Scientist: The target is the AbiEi antitoxin C-terminal domain-containing protein from Actinomycetes.

Target sequence: MSVYLAWSSSPIAQGVAGPWVEVRSLAPGLAALESDASLSRVYHELKWSLPEDTALMVATLHDRPKLKGLSPGSTTWLRDRLPAATGEATGEATGEHEREGGQ

Starting minibinder sequence: NFKLIALLAFARLIIFYFSKGDDKKGEKYAYDFFGVLPFLSKSEIRTLSDSQLEILREALEKIEKYDSRVGGIFNNIYEVDMLKLLEVIDNKLD

The predicted pose of the binder on its target:
């Protein structure tokens, strides 16, 4: 299972069909995708779901990125799927917002 | 390998006819292309030179562009075969 980060010049819908377990919209045109598929497959499937001539970049995430001001739940979603960056122990997620994964 | 020769010939016809705006013939040879591709393994496709793989990549780009105008005819039917080819191309040509 890998997590990919995608940026597109067009919006990426959270419900877009493809070879992934989940697509999480982090911001307009910015999404994270959880998938067993290769980077190549995820890239081409996402490209085919977007308008012609849309700019697209897809990269593999290996550990938690730093983020600020993205859609609600983005930090928790990434923490649940990615390890902390090397040498960093992030503070525990004690959560007023733990409804999705918490209880 | 007669399958590879046929695949490349259809790829060149795809490029030629779509570049001339002859979508009917471009579509015809796209069907012929996808008639051969399922019978080729990734290892067979890897034997092609970089310039031959570039021809296949250009043909797929023309197909993809046409397909976006007509509602995904080839993508809906031949997605697995397209991905097989694209994965080889991506790995070798980047």
């Amino acid at each position: 299972m890998s997590v990919y980060l995608a940026w597109s010049s067009s919006p990426i819908a959270q419900g877009v069909a493809g070879p992934w377990v989940e697509v999480r919209s982090l911001a307009p045109g910015l999404a994270a995708l959880e998938s067993d598929a290769s980077l190549s497959r995820v890239y081409h499937e996402l490209k085919w779901s977007l308008p012609e001539d849309t700019a697209l970049m897809v990269a593999t995430l290996h550990d938690r990125p730093k983020l600020k001001g993205l859609s609600p739940g983005s930090t928790t979603w990434l923490r649940d799927r990615l390890p902390a960056a090397t040498g960093e122990a992030t503070g525990e997620a004690t959560g007023e917002h733990e409804r999705e994964g918490g209880q | 390998n007669f399958k590879l020769i046929a695949l490349l010939a259809f790829a060149r016809l795809i490029i030629f006819y779509f570049s001339k705006g002859d979508d009917k013939k471009g579509e015809k040879y796209a069907y012929d292309f996808f008639g051969v591709l399922p019978f080729l393994s990734k290892s067979e496709i890897r034997t092609l030179s970089d310039s031959q793989l570039e021809i296949l990549r250009e043909a797929l780009e023309k197909i993809e562009k046409y397909d976006s105008r007509v509602g995904g005819i080839f993508n809906n039917i031949y997605e697995v075969d397209m991905l097989k080819l694209l994965e080889v191309i991506d790995n070798k040509l980047d």

Colleague: Every structure and binding outcome we discuss is a computed prediction, not a measurement.

Scientist: If we make E79H and L86K in the binder, do we lose affinity?

Colleague: Yes, predicted affinity falls. Both swaps sit in helix 5, one removing an acid and the other putting a charge in place of a hydrophobic side chain. Neither the start nor this candidate docks reliably, so contacts can't explain the drop.

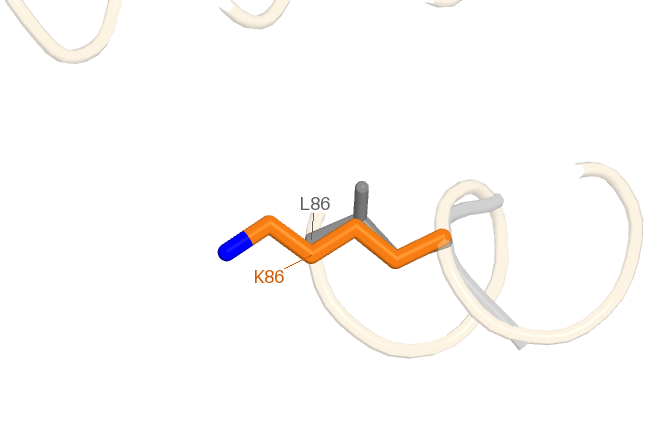
L86K, with the old side chain gray and the new one orange; target residues, blue in other close-ups, are too distant to be drawn. Here and below, any dashes link polar atoms that lie close in one sampled model; the discussion ignores those that don't recur across predictions.

Scientist: Does the E79A candidate bind more or less avidly than the start?

Colleague: Less avidly, by prediction. Alanine removes the charge and most of the side chain, but with no trustworthy placement on the target, the cause is unclear.

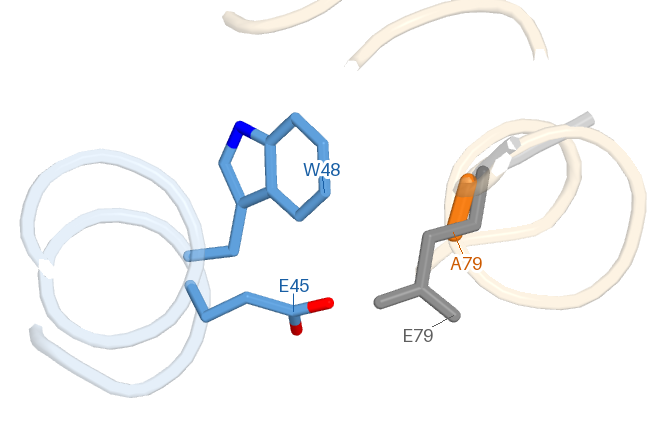
E79A, with target Glu45 and Trp48.

Scientist: In which direction do S68L and L83D push binding?

Colleague: Downward, in the model. Helix 4 gains a hydrophobic side chain while helix 5 trades one for an acid. The docking is still too uncertain to interpret, and the start remains the running best.

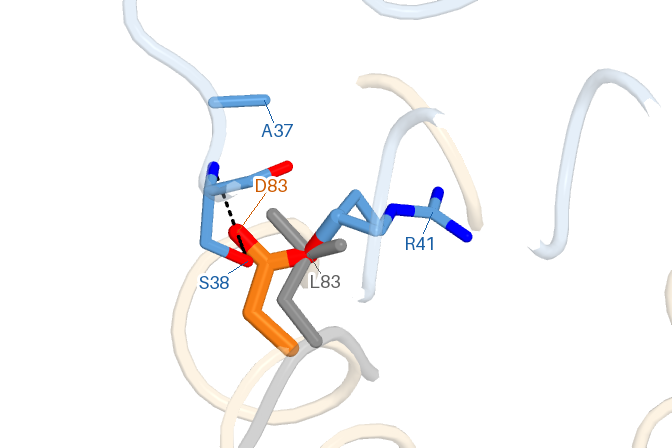
L83D, with target Ala37, Ser38 and Arg41.

Scientist: Is binding lost with L86W?

Colleague: No, a gain is predicted. The binder now takes up a well-defined position, with its Trp86 resting against target His44. The broad indole ring probably covers that helical histidine better than leucine can. L86W is carried forward.

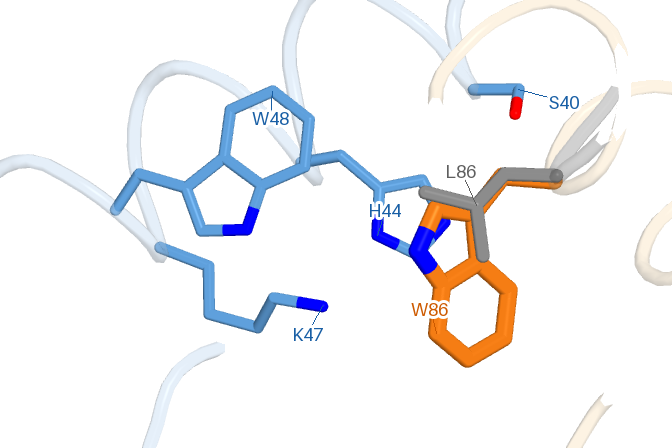
L86W, with target Ser40, His44, Lys47 and Trp48.

Scientist: Do N75F and E87N strengthen the binder's hold?

Colleague: No, predicted binding gets much weaker. In the running best, Asn75 lies against target Trp48 and Glu87 hydrogen-bonds to target Ser38, both from helix 5. With the two replaced, the binder has no clear placement, and either swap could be responsible.

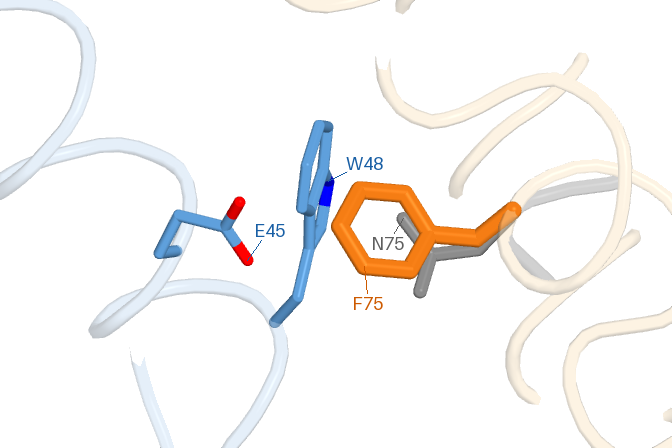
N75F, with target Glu45 and Trp48.

Scientist: If we make N75L, do we lose affinity?

Colleague: No, we gain a great deal of predicted affinity. Binder Leu75 touches target Trp48, just as the asparagine does. The likely difference is chemical: a nonpolar side chain of about the same size suits the indole surface, whereas an amide gives up favorable contact with water to sit there. N75L joins L86W in the running best.

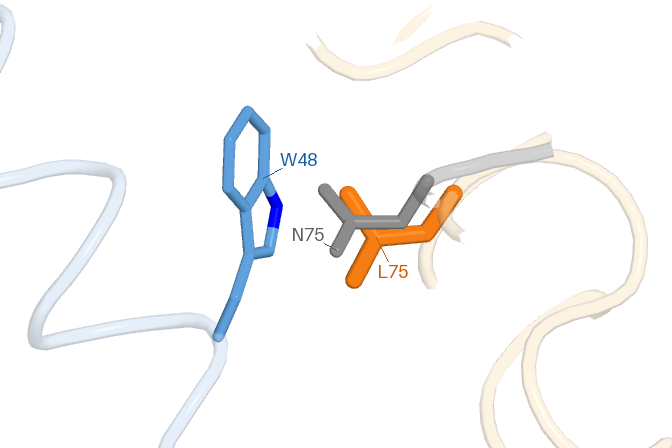
N75L, with target Trp48.

Scientist: Does the L75F candidate bind more or less avidly than the running best?

Colleague: Far less avidly, the prediction says. Binder Leu75 fits against target Trp48, but with phenylalanine the whole arrangement becomes uncertain. Being hydrophobic is apparently not enough here, and the larger, rigid ring may be a poor shape for the space.

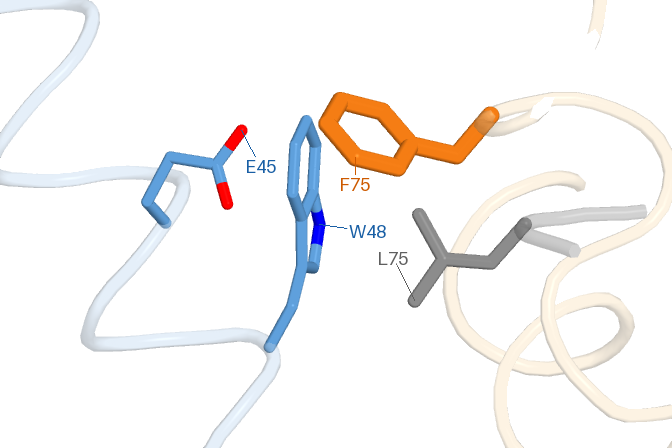
L75F, with target Glu45 and Trp48.

Scientist: Which way does L75F push binding when paired with M82V?

Colleague: Steeply downward, as modelled. Both helix 5 positions still touch target Trp48, but binder Trp86 loses the contact it has with that residue in the running best. A bulkier residue at 75 and a shorter one at 82 may shift how the helix sits. Since L75F does badly alone, the valine's share is unknown.

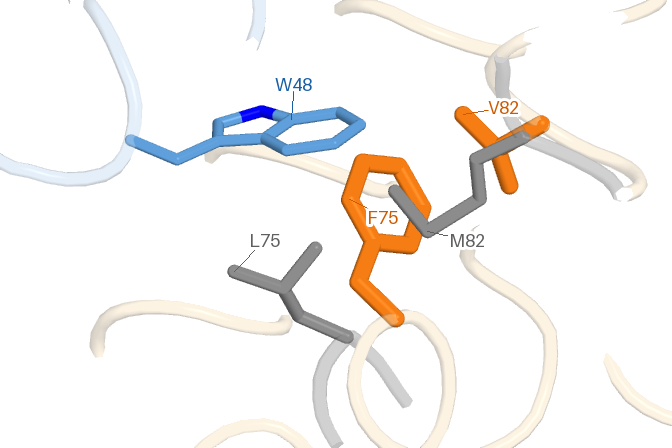
L75F and M82V, with target Trp48.

Scientist: Is binding lost with L83K and W86Q?

Colleague: Yes, predicted binding declines sharply. Binder Leu83 lies against target Arg41 and Trp48, and binder Trp86 against target His44 and Trp48. With both made polar, no dependable complex emerges. The pair probably strips away a hydrophobic patch, and lysine may also be repelled by the arginine.

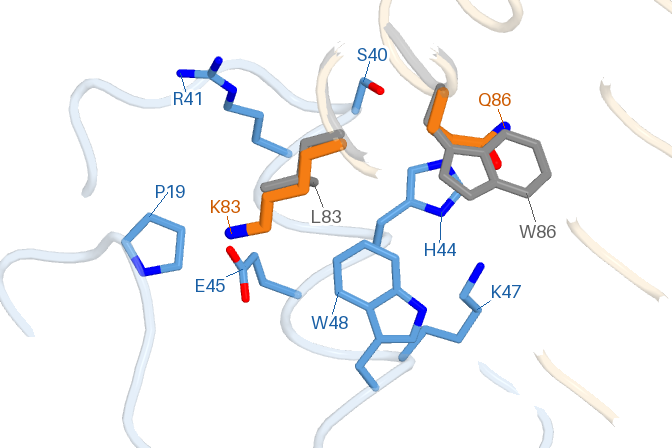
L83K and W86Q, with target residues including Arg41, His44 and Trp48.

Scientist: Do G35E and W86Y strengthen the hold on the target?

Colleague: No, computed binding stays roughly where it is. Binder position 35, in helix 2, makes no consistent contact as either residue. Binder Tyr86 meets target His44 and Trp48 as the tryptophan does, which suggests another aromatic ring can do the job. Neither swap is kept.

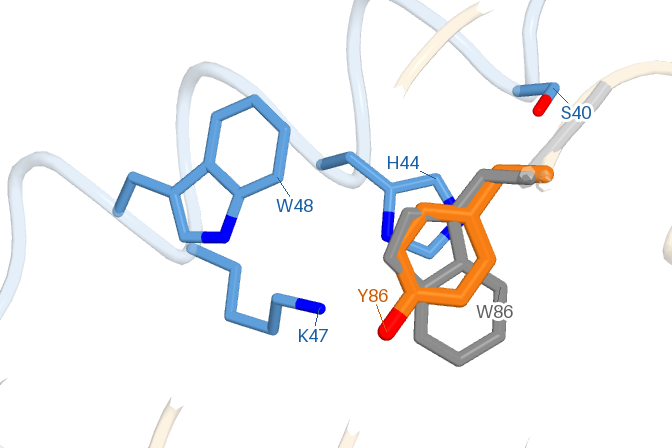
W86Y, with target Ser40, His44, Lys47 and Trp48.

Scientist: If we make S68V, do we lose affinity?

Colleague: Yes, affinity is expected to fall. Binder Ser68, in helix 4, sits against target Glu52 in a loop, while valine only grazes it. Valine has no hydroxyl and branches close to the backbone, which may suit both this polar neighbor and its own helix less well.

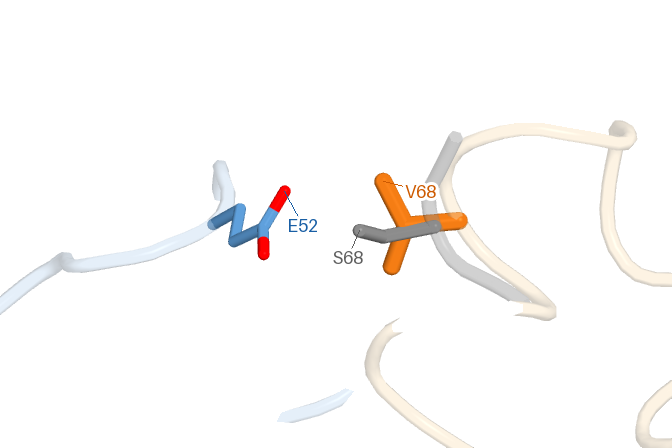
S68V, with target Glu52.

Scientist: Does a candidate with E64Q and D90V bind more or less avidly?

Colleague: Much less avidly, by prediction. Binder Glu64, in helix 4, forms a salt bridge with target Lys47 and both touches and hydrogen-bonds to target Trp48. Binder Asp90, in helix 5, hydrogen-bonds to target Ser40 and His44. Without these acids the docking is unreliable. Glutamine can't form the salt bridge and valine's side chain can't hydrogen-bond, so either loss could matter.

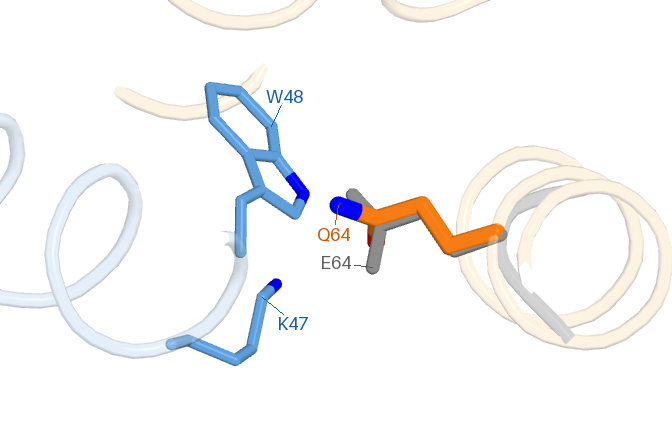
E64Q, with target Lys47 and Trp48.

Scientist: In which direction do E79F and D90T push binding?

Colleague: Far downward in the prediction, with no settled binding position. Binder Glu79 touches target Trp48 but lies near the like charge of target Glu45. Any relief from removing that repulsion seems outweighed, perhaps by phenylalanine's bulk, perhaps because threonine can't reproduce the hydrogen bonds of binder Asp90.

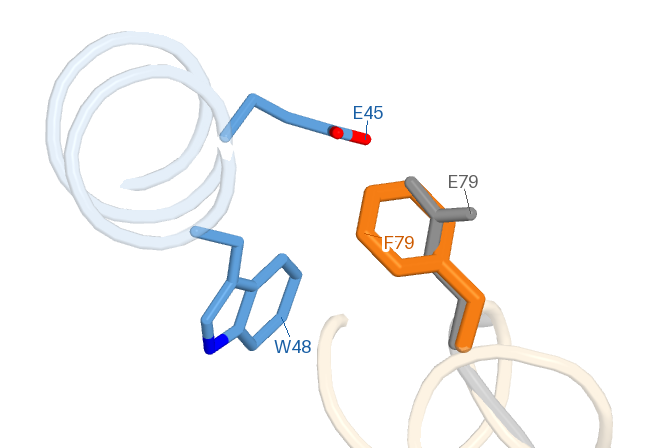
E79F, with target Glu45 and Trp48.

Scientist: Is binding lost with L83D alone?

Colleague: Yes, modelled binding declines steeply. Binder Leu83 nestles against target Arg41 and Trp48, whereas the aspartate candidate finds no convincing fit. An acid might look attractive near arginine, but burying a short, charged side chain beside tryptophan probably costs more than it returns.

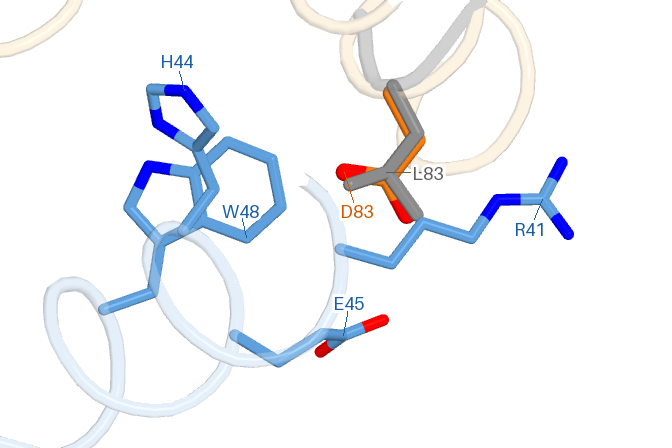
L83D, with target Arg41, His44, Glu45 and Trp48.

Scientist: Does W86E strengthen the binder's grip?

Colleague: No, predicted binding gets far weaker. The ring that covers target His44 and Trp48 is gone, and the binder's placement becomes doubtful. With tyrosine tolerated and leucine less effective, position 86 seems to need a broad aromatic surface.

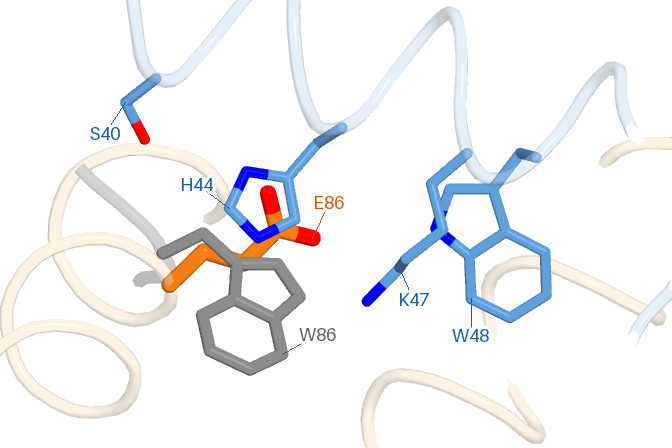
W86E, with target Ser40, His44, Lys47 and Trp48.

Scientist: If we make D90H, do we lose affinity?

Colleague: Yes, computed affinity falls a long way. Binder Asp90 rests against target Ser40 and hydrogen-bonds to both it and target His44, while histidine leaves the complex poorly defined. The small carboxylate probably accepts those bonds in a geometry that a larger, mostly neutral ring can't match. Because this swap comes alone, it suggests that losing the aspartate also hurts the earlier candidates carrying D90V and D90T.

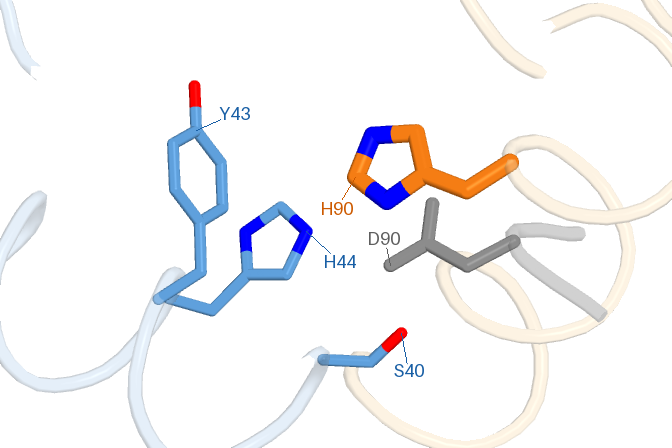
D90H, with target Ser40, Tyr43 and His44.

Scientist: Does a candidate with K42A and S68Y bind more or less avidly than the running best?

Colleague: More avidly, as modelled. Where binder Ser68 touches only target Glu52, Tyr68 lies against target Pro51 and Glu52 and hydrogen-bonds to the backbone of target Lys47 and Leu50. Binder Lys65 also gains a salt bridge to that glutamate.

Tyrosine plausibly suits this loop because its ring covers the proline while its hydroxyl can reach backbone groups. Binder position 42, in helix 3, has no lasting contact either way, so the contacts point to S68Y, though no candidate isolates it. Both swaps enter the running best.

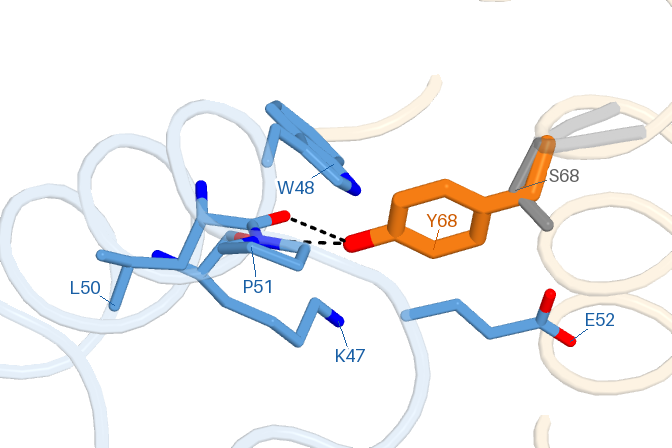
S68Y, with target Lys47, Trp48, Leu50, Pro51 and Glu52.

Scientist: In which direction do E79R and V80E push binding?

Colleague: Upward, by prediction. Binder Glu79 sits close to the negative charge of target Glu45, whereas Arg79 forms a salt bridge with it and still touches target Trp48. Next door in helix 5, binder Val80 makes no regular contact, but Glu80 forms a salt bridge with target Arg41.

The two new charges complement the pair on the target helix, which probably explains the gain. Simply removing the acid at 79 seems insufficient, since alanine does worse than glutamate in the starting design. We can't divide the credit between these swaps, and both are carried forward.

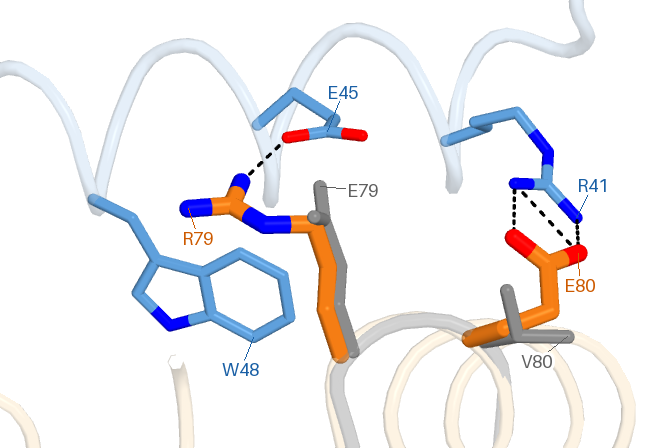
E79R and V80E, with target Arg41, Glu45 and Trp48.

Scientist: Is binding lost with W86Y and E87N?

Colleague: No, predicted binding is roughly preserved. Binder Trp86 now touches only target His44, and tyrosine reaches target Trp48 as well. Meanwhile, binder Glu87 hydrogen-bonds to target Ser38, but asparagine only brushes that residue and target Ser40. Binder Glu80 also ends up near the like charge of target Glu45. These changes may offset each other, or each may matter little. Neither swap is kept.

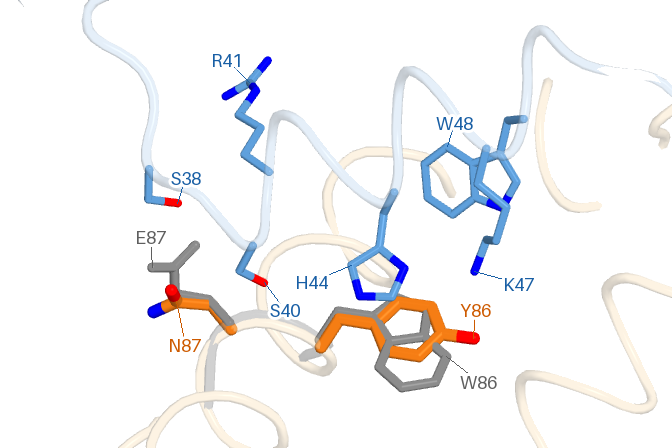
W86Y and E87N, with target residues including Ser38, Ser40, His44 and Trp48.

Scientist: Which design is best overall?

Colleague: The one carrying K42A, S68Y, N75L, E79R, V80E and L86W. It is predicted to bind far better than the start, with a well-defined interface.

Final sequence: NFKLIALLAFARLIIFYFSKGDDKKGEKYAYDFFGVLPFLSASEIRTLSDSQLEILREALEKIEKYDYRVGGIFLNIYREDMLKLWEVIDNKLD

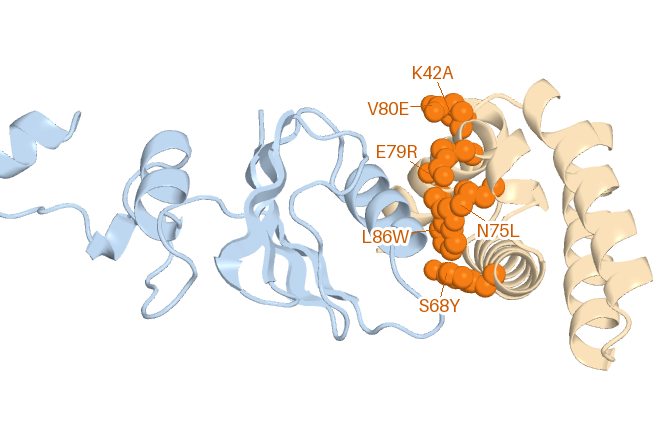
The final complex, with the target pale blue, the binder pale orange and the side chains that differ from the start as orange spheres.

Scientist: What does this target want from a binder?

Colleague: The predictions favor a hydrophobic patch on binder helix 5, with Leu75, Met82 and Leu83 gathered around target Trp48, and tryptophan or tyrosine at 86 covering target His44.

Around that patch, they favor matched charges: binder Glu64 with target Lys47, binder Lys65 with target Glu52, binder Arg79 with target Glu45, and binder Glu80 with target Arg41. Hydrogen bonds hold the edges, from binder Asp90 to target Ser40 and His44, and from binder Tyr68 to the target backbone. The bond from binder Glu87 to target Ser38 looks more dispensable.

On the binder, the predictions argue against phenylalanine at 75, valine at 68, a charged side chain at 83 or 86, and giving up the aspartate at 90.